# Mutating a nanobody against SdhE

Target, the FAD assembly factor SdhE from Chromatiaceae: MDHATAHLSGSSAIDEEEKRRLRWSCRRGLLELEHLLGGFLDTGFERLSPAERQAFTALLAEDDQRLNDWFFGRSLPCDPQRRALIARILAEVSVLPPPADP

Starting binder, a 121-residue nanobody: QVQLQESGGGLVQAGGSLRLSCAASGTQGSIVLWGWYRQAPGKEREFVAAITLQGETVYADSVKGRFTISRDNAKNTVYLQMNSLKPEDTAVYYCAVRVFGGRELKLPDYWGQGTQVTVSS

Co-folded model of the target and the binder:
């Protein structure tokens, strides 16, 4: 739609376009996975190094079944960097349940 | 069916150290991710550190360089070594785990009851 010759934007605008593209890539056939990945994009992605950001982008290219198996711990990627990234995503978006009630 | 038991909390002066332990017991479910979280009074719970079954570690920025998570597989126990403690580290610290084939992605599968860490000036 927008072929705009440019409204003037700094490098932040380029980063925002990348985040929109990544948000589109977080869309999944599995809603829980979509919410997890989108949540991390909103809360943790900017704290990643450039290499880790590229790893997140590559992670989004995997299919839903493989991602689901990895995030539920049913299988493991071979790459330690990918394992650490998955662990970071799970850890940073976790919400502690309310205290157990009698 | 996993039970988690934290220990090692207490009162310590700023600049001091503590080592927390979390021992897992109960029925089988292979633990694939161990995590430490903390909650200070009036604040939301926050992530502190995690370690995978394969030994990869992840830390919150606020503790990086000061805290070290490690595992002893033979004892089915995870540790959090906390050095250079600051008053802002004061919180209840919780151990949590995710198991193979867990039930949902937003929450760990099991939580401990918590151990108090208090860092005085």
């Amino acid at each position: 739609m927008d072929h705009a010759t440019a409204h003037l934007s700094g490098s932040s605008a380029i980063d925002e376009e990348e985040k929109r593209r990544l948000r589109w890539s977080c869309r999944r056939g599995l809603l829980e996975l979509e919410h997890l990945l989108g949540g991390f994009l909103d809360t943790g992605f900017e704290r990643l190094s450039p290499a880790e950001r590229q790893a997140f982008t590559a992670l989004l290219a995997e299919d839903d079944q493989r991602l689901n198996d990895w995030f539920f711990g049913r299988s493991l990627p071979c790459d330690p960097q990918r394992r650490a990234l998955i662990a970071r995503i799970l850890a940073e978006v976790s919400v502690l349940p309310p205290p157990a009630d009698p | 069916q996993v039970q988690l038991q934290e220990s090692g909390g207490g009162l310590v002066q700023a600049g001091g150290s503590l080592r927390l332990s979390c021992a897992a017991s109960g029925t089988q479910g292979s633990i694939v991710l161990w995590g430490w979280y903390r909650q200070a009074p009036g604040k939301e719970r926050e992530f502190v550190a995690a370690i995978t079954l394969q030994g990869e570690t992840v830390y919150a920025d606020s503790v990086k360089g000061r805290f070290t998570i490690s595992r002893d597989n033979a004892k089915n126990t995870v540790y959090l070594q906390m050095n250079s403690l600051k008053p802002e580290d004061t919180a209840v610290y919780y151990c949590a785990v995710r198991v193979f084939g867990g039930r949902e992605l937003k929450l760990p599968d099991y939580w401990g009851q918590g151990t108090q860490v208090t860092v005085s000036s």

The site is largely helical, taking in the target's P80 to V95 stretch, E32, L33, L36, F71 and F72, with loops at G73 to L76 and L96 to P99. Numbering runs sequentially along each chain, not by an antibody scheme. All structures and effects on binding are a prediction model's presumably reasonable guesses, not measurements.

## 1. R98->K

Q: The binder's R98, in CDR3, rests on target L90 and hydrogen bonds to S94. How does R98->K affect the predicted favourability of binding?

A: It goes down. Lysine keeps the L90 contact but loses the hydrogen bond, so positive charge alone seems insufficient. Arginine's longer reach and extra hydrogen bond donors probably matter.

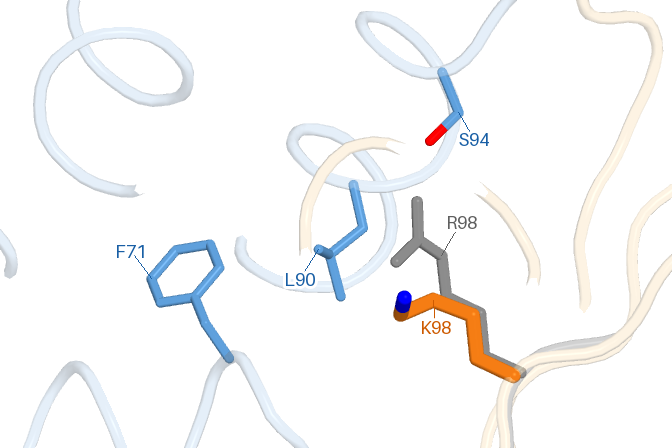
R98->K near target F71, L90 and S94, with the old side chain gray, the new one orange and target residues blue. These views use one predicted model apiece and draw its polar contacts as dashes; a bond that most other predictions lack is treated as absent in the text.

## 2. D109->E

Q: The binder's D109, in CDR3, makes no steady target contact. Does D109->E give the target a stronger predicted partner than the current lead?

A: No, an equivalent one, so the lead stays. Glutamate hydrogen bonds to target S94 and the V95 backbone, but the pose shifts and binder Q54 leaves target R83. Gains and losses may cancel.

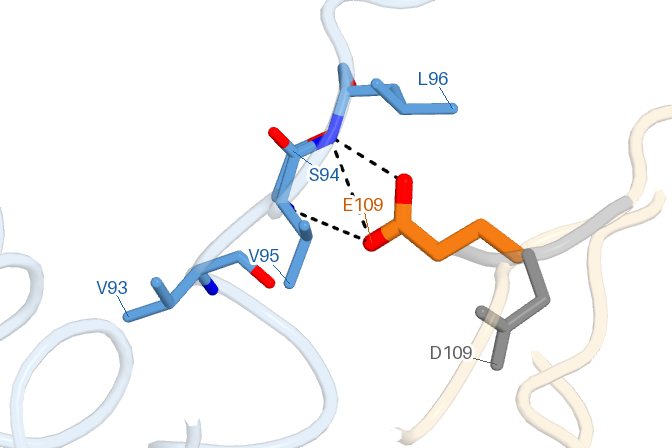
D109->E near target V93 to L96, with the old binder overlaid on the new pose.

## 3. L105->H

Q: The binder's L105, in CDR3, nestles against target E32, L33, L36, F71 and F72, and its backbone hydrogen bonds to E32. Is L105->H predicted to help or harm binding?

A: It harms. The pose shifts, and histidine only grazes target L30, E32 and N68. A polar ring probably suits this mostly hydrophobic patch poorly.

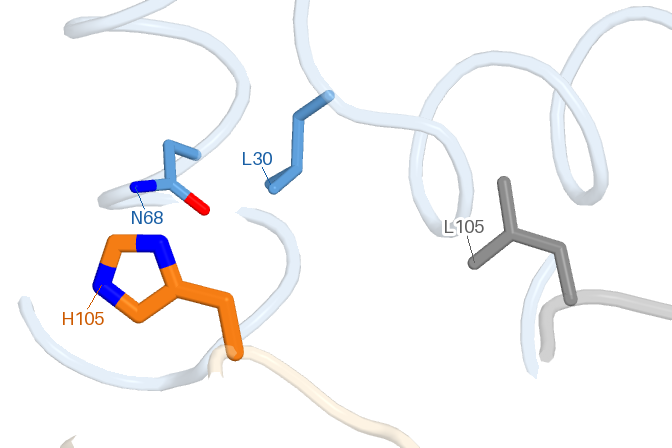
L105->H near target L30 and N68, with the old binder overlaid on the new pose.

## 4. Y59->R

Q: The binder's Y59, in CDR2, only brushes target R88. What is the expected effect of Y59->R on binding?

A: Essentially none, and the lead stays. Arginine also just brushes R88, while a like-charge approach between binder K64 and R88 disappears. This side chain appears to contribute little.

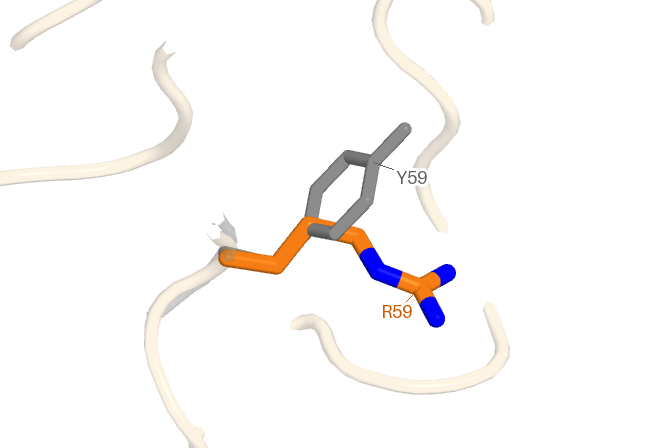
Y59->R, with no target residue close enough to be drawn.

## 5. L105->G

Q: The binder's L105 sits against the patch around target L36, F71 and F72. If L105->G were the only difference from the current lead, would predicted binding remain the same?

A: No, it would decrease. The pose moves, and glycine makes only glancing contact with target L31, E32 and H35. With no side chain, it presumably leaves the patch uncovered and the loop more flexible.

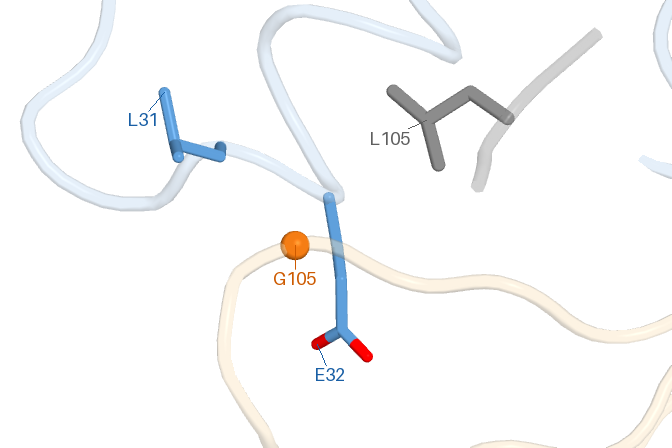
L105->G near target L31 and E32, with the old binder overlaid on the new pose.

## 6. L105->W

Q: The binder's L105 touches both leucines and phenylalanines on the target. How does L105->W affect the predicted favourability of binding?

A: It goes down. Tryptophan merely skims target L36 and V93, and the backbone hydrogen bond from binder G101 to target F72 is lost. New contacts with target L96 and P97 elsewhere do not compensate. Alongside histidine and glycine, this suggests that the patch needs the right size as well as hydrophobicity.

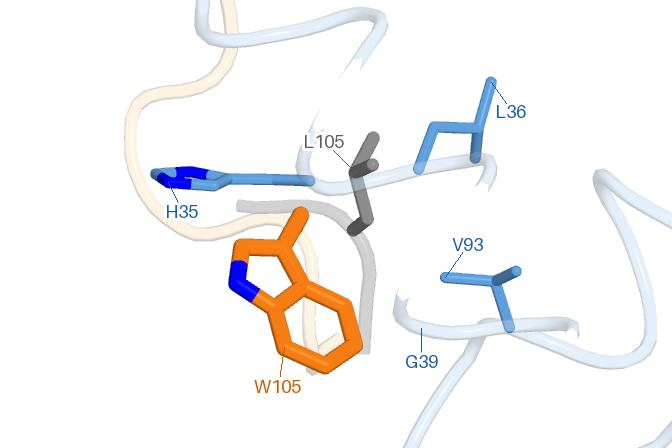
L105->W near target H35, L36 and V93, with the old binder overlaid on the new pose.

## 7. F100->L

Q: The binder's F100, in CDR3, lies against target G73 and R74. Does F100->L give the target a stronger predicted partner than the current lead?

A: Yes, a stronger partner, and this candidate becomes the lead. Leucine touches the same two residues, while binder G101 loses its backbone hydrogen bond to target F72. The contacts do not explain the gain, though a smaller side chain may fit this loop more easily.

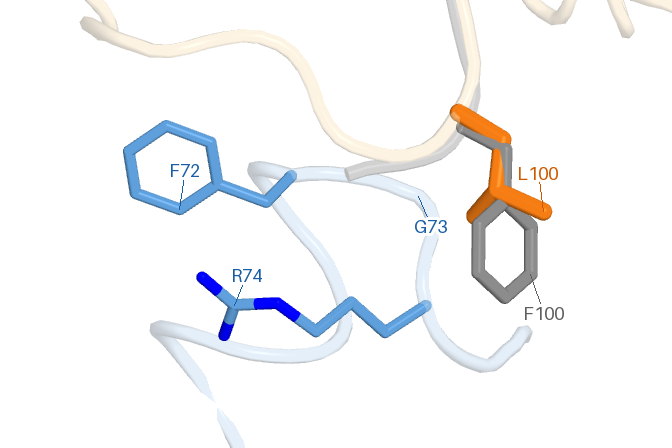
F100->L near target F72, G73 and R74.

## 8. K106->R

Q: The binder's K106, in CDR3, makes only faint contact with target E32, V93 and S94. Is K106->R predicted to help or harm binding?

A: It helps, and the current lead now carries F100->L + K106->R. Arginine hydrogen bonds to the backbone of target L96 and lies against P98. Its long side chain and flat guanidinium group probably suit the exposed carbonyls and proline rings of this tail.

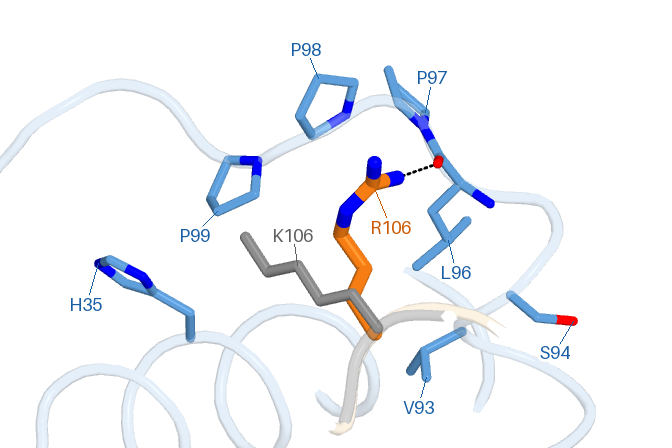
K106->R near target S94 and L96 to P99.

## 9. D109->N

Q: The binder's D109 still has no lasting contact with the target. What is the expected effect of D109->N on binding?

A: It is expected to diminish binding greatly. Asparagine reaches the target's S94 backbone and V95, but the pose shifts, and binder Y37, Q54 and E56 lose contacts with target S94, R83 and P80, respectively. Since glutamate is tolerated in an earlier lead, the negative charge may matter, perhaps by organizing CDR3.

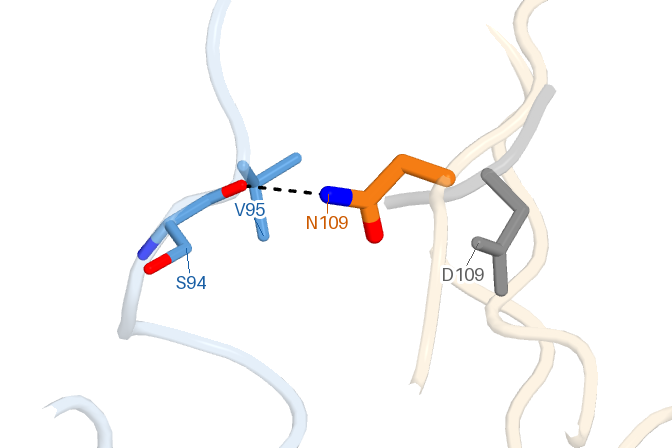
D109->N near target S94 and V95, with the old binder overlaid on the new pose.

## 10. E56->Y

Q: The binder's E56, in CDR2, contacts target P80, R83 and A84 and forms a salt bridge with R83. If E56->Y were the only difference from the current lead, would predicted binding remain the same?

A: No, it would decrease sharply. Tyrosine retains only A84, and binder L33 comes away from target A87 and L90. The salt bridge, which a neutral ring cannot make, likely anchors this end of the interface.

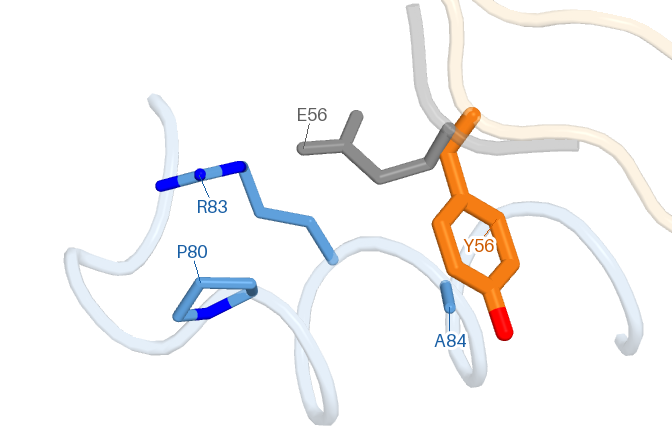
E56->Y near target P80, R83 and A84.

## 11. R98->G

Q: In the current lead, binder R98 rests on target L90 and hydrogen bonds to its backbone. How does R98->G affect the predicted favourability of binding?

A: It goes down steeply. The model cannot place this candidate with confidence, so no new contacts can be trusted. Glycine may both remove an anchor and loosen the base of CDR3.

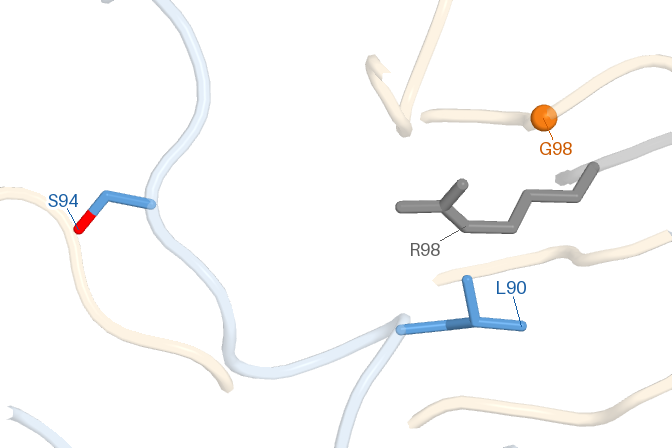
R98->G near target L90 and S94.

## 12. P108->K

Q: The binder's P108, in CDR3, sits against target S94. Does P108->K give the target a stronger predicted partner than the current lead?

A: No, a weaker one. Lysine finds no steady contact, the pose shifts, and binder Y37 loses its hydrogen bond to target S94. Proline's rigid ring may hold the loop in shape.

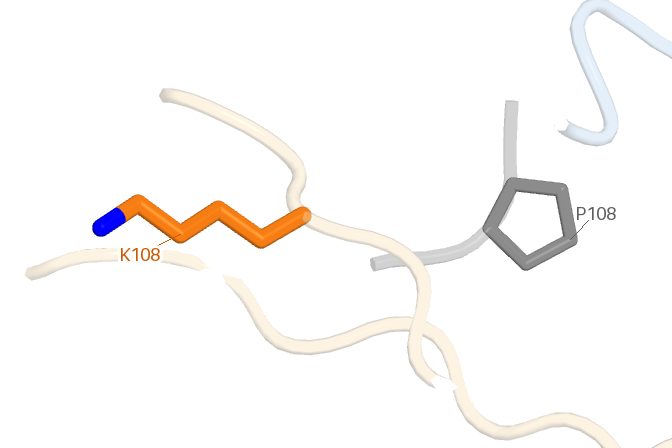
P108->K, with the old binder overlaid on the new pose and no target residue close enough to be drawn.

## 13. R98->P

Q: The binder's R98 engages target L90 through both contact and a hydrogen bond. Is R98->P predicted to help or harm binding?

A: It harms, by a large margin. Proline hardly reaches target L90 and S94, and binder Y37 and Y59 lose hydrogen bonds to target S94 and R88. Proline cannot donate a hydrogen bond and may also distort the backbone.

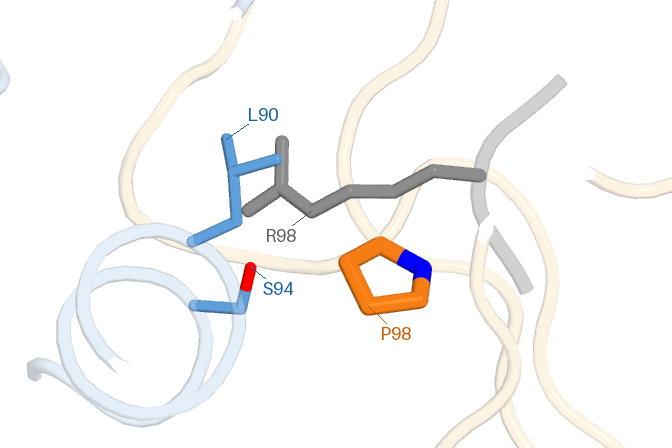
R98->P near target L90 and S94.

## 14. V58->I

Q: The binder's V58, in CDR2, fits against target A84 and R88. What is the expected effect of V58->I on binding?

A: It is expected to diminish binding. Isoleucine keeps R88 but trades A84 for A87. Binder Y37 loses target S94 and V95, and binder E56 loses P80, despite some new CDR3 contacts. One extra carbon may be enough to disturb the fit along the helix.

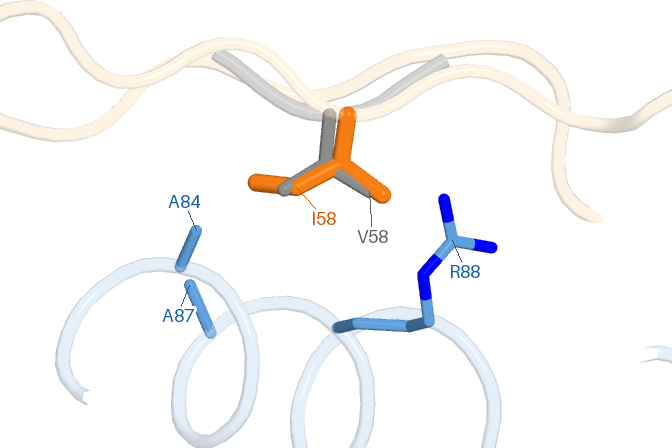
V58->I near target A84, A87 and R88.

## 15. A50->I

Q: The binder's A50, in CDR2, lightly touches target A91. If A50->I were the only difference from the current lead, would predicted binding remain the same?

A: No, it would decrease. Isoleucine gains contact with target A87 and A91, but binder L33 leaves target L90, and binder Y37 and R106 each lose a hydrogen bond. Binder E104 also approaches the like-charged target E32. The added bulk probably acts as a wedge.

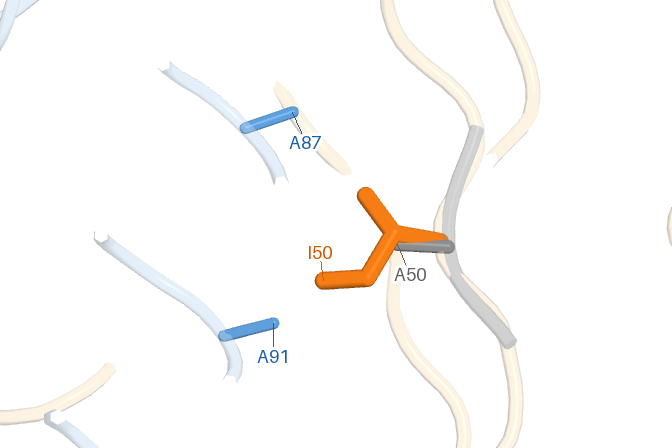
A50->I near target A87 and A91.

## 16. R98->L

Q: The binder's R98 lies against target L90 and bonds to its backbone. How does R98->L affect the predicted favourability of binding?

A: It drops a long way. Leucine only grazes L90, the pose shifts, and binder Y37 loses contacts with target A91 and S94. All four replacements suggest that reach and hydrogen bonding matter here, with lysine, the most similar, costing least.

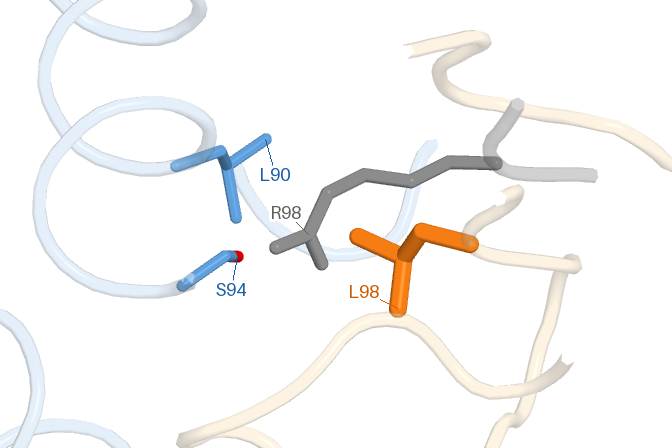
R98->L near target L90 and S94, with the old binder overlaid on the new pose.

## 17. V58->L

Q: The binder's V58 contacts target A84 and R88. Does V58->L give the target a stronger predicted partner than the current lead?

A: No, a much weaker one. Like isoleucine, leucine meets A87 and R88, while binder L33, Q54 and E56 lose target A87, R83 and P80, respectively. The space seems sized for valine, and leucine's different branching may fit even less well than isoleucine's.

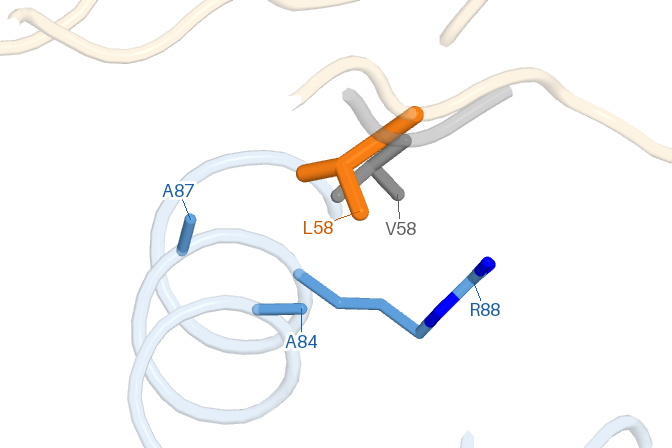
V58->L near target A84, A87 and R88.

## The resulting design

The best design is candidate 8, carrying F100->L + K106->R. It is predicted to bind far better than the start, with moderate confidence in the modelled interface.

Final sequence: QVQLQESGGGLVQAGGSLRLSCAASGTQGSIVLWGWYRQAPGKEREFVAAITLQGETVYADSVKGRFTISRDNAKNTVYLQMNSLKPEDTAVYYCAVRVLGGRELRLPDYWGQGTQVTVSS

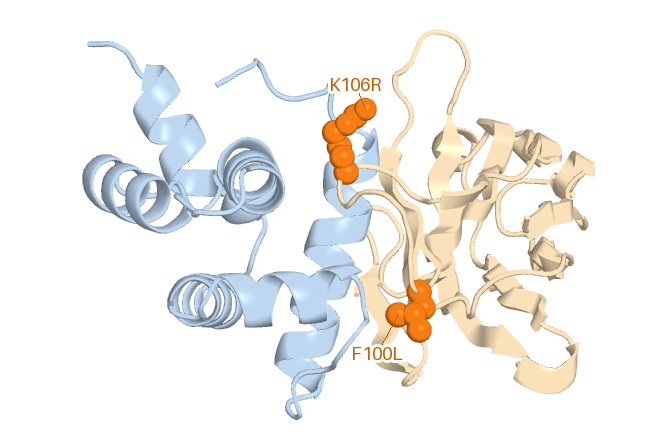
The whole final complex, with the target pale blue, the binder pale orange and the side chains that differ from the start as orange spheres.

## What this target wants

The predictions favor a close fit along the target's P80 to V95 stretch. On the binder, that means acidic E56 opposite target R83, small side chains at 50 and 58, and arginine at 98 to reach the backbone of target L90. Binder L33, Y37 and F47 also line this stretch, though no mutation tests them.

Elsewhere in CDR3, the predictions favor leucine at 105 for the target's L36, F71 and F72 patch, leucine at 100 beside target R74, and arginine at 106 for target L96 and P98. They also favor proline at binder position 108 and an acidic residue at 109.

They argue against extra bulk at binder positions 50, 58 and 105, glycine or histidine at 105, and removing the charge at 56, 98 or 109. A mutation that adds contacts of its own can still weaken predicted binding when established contacts are lost elsewhere.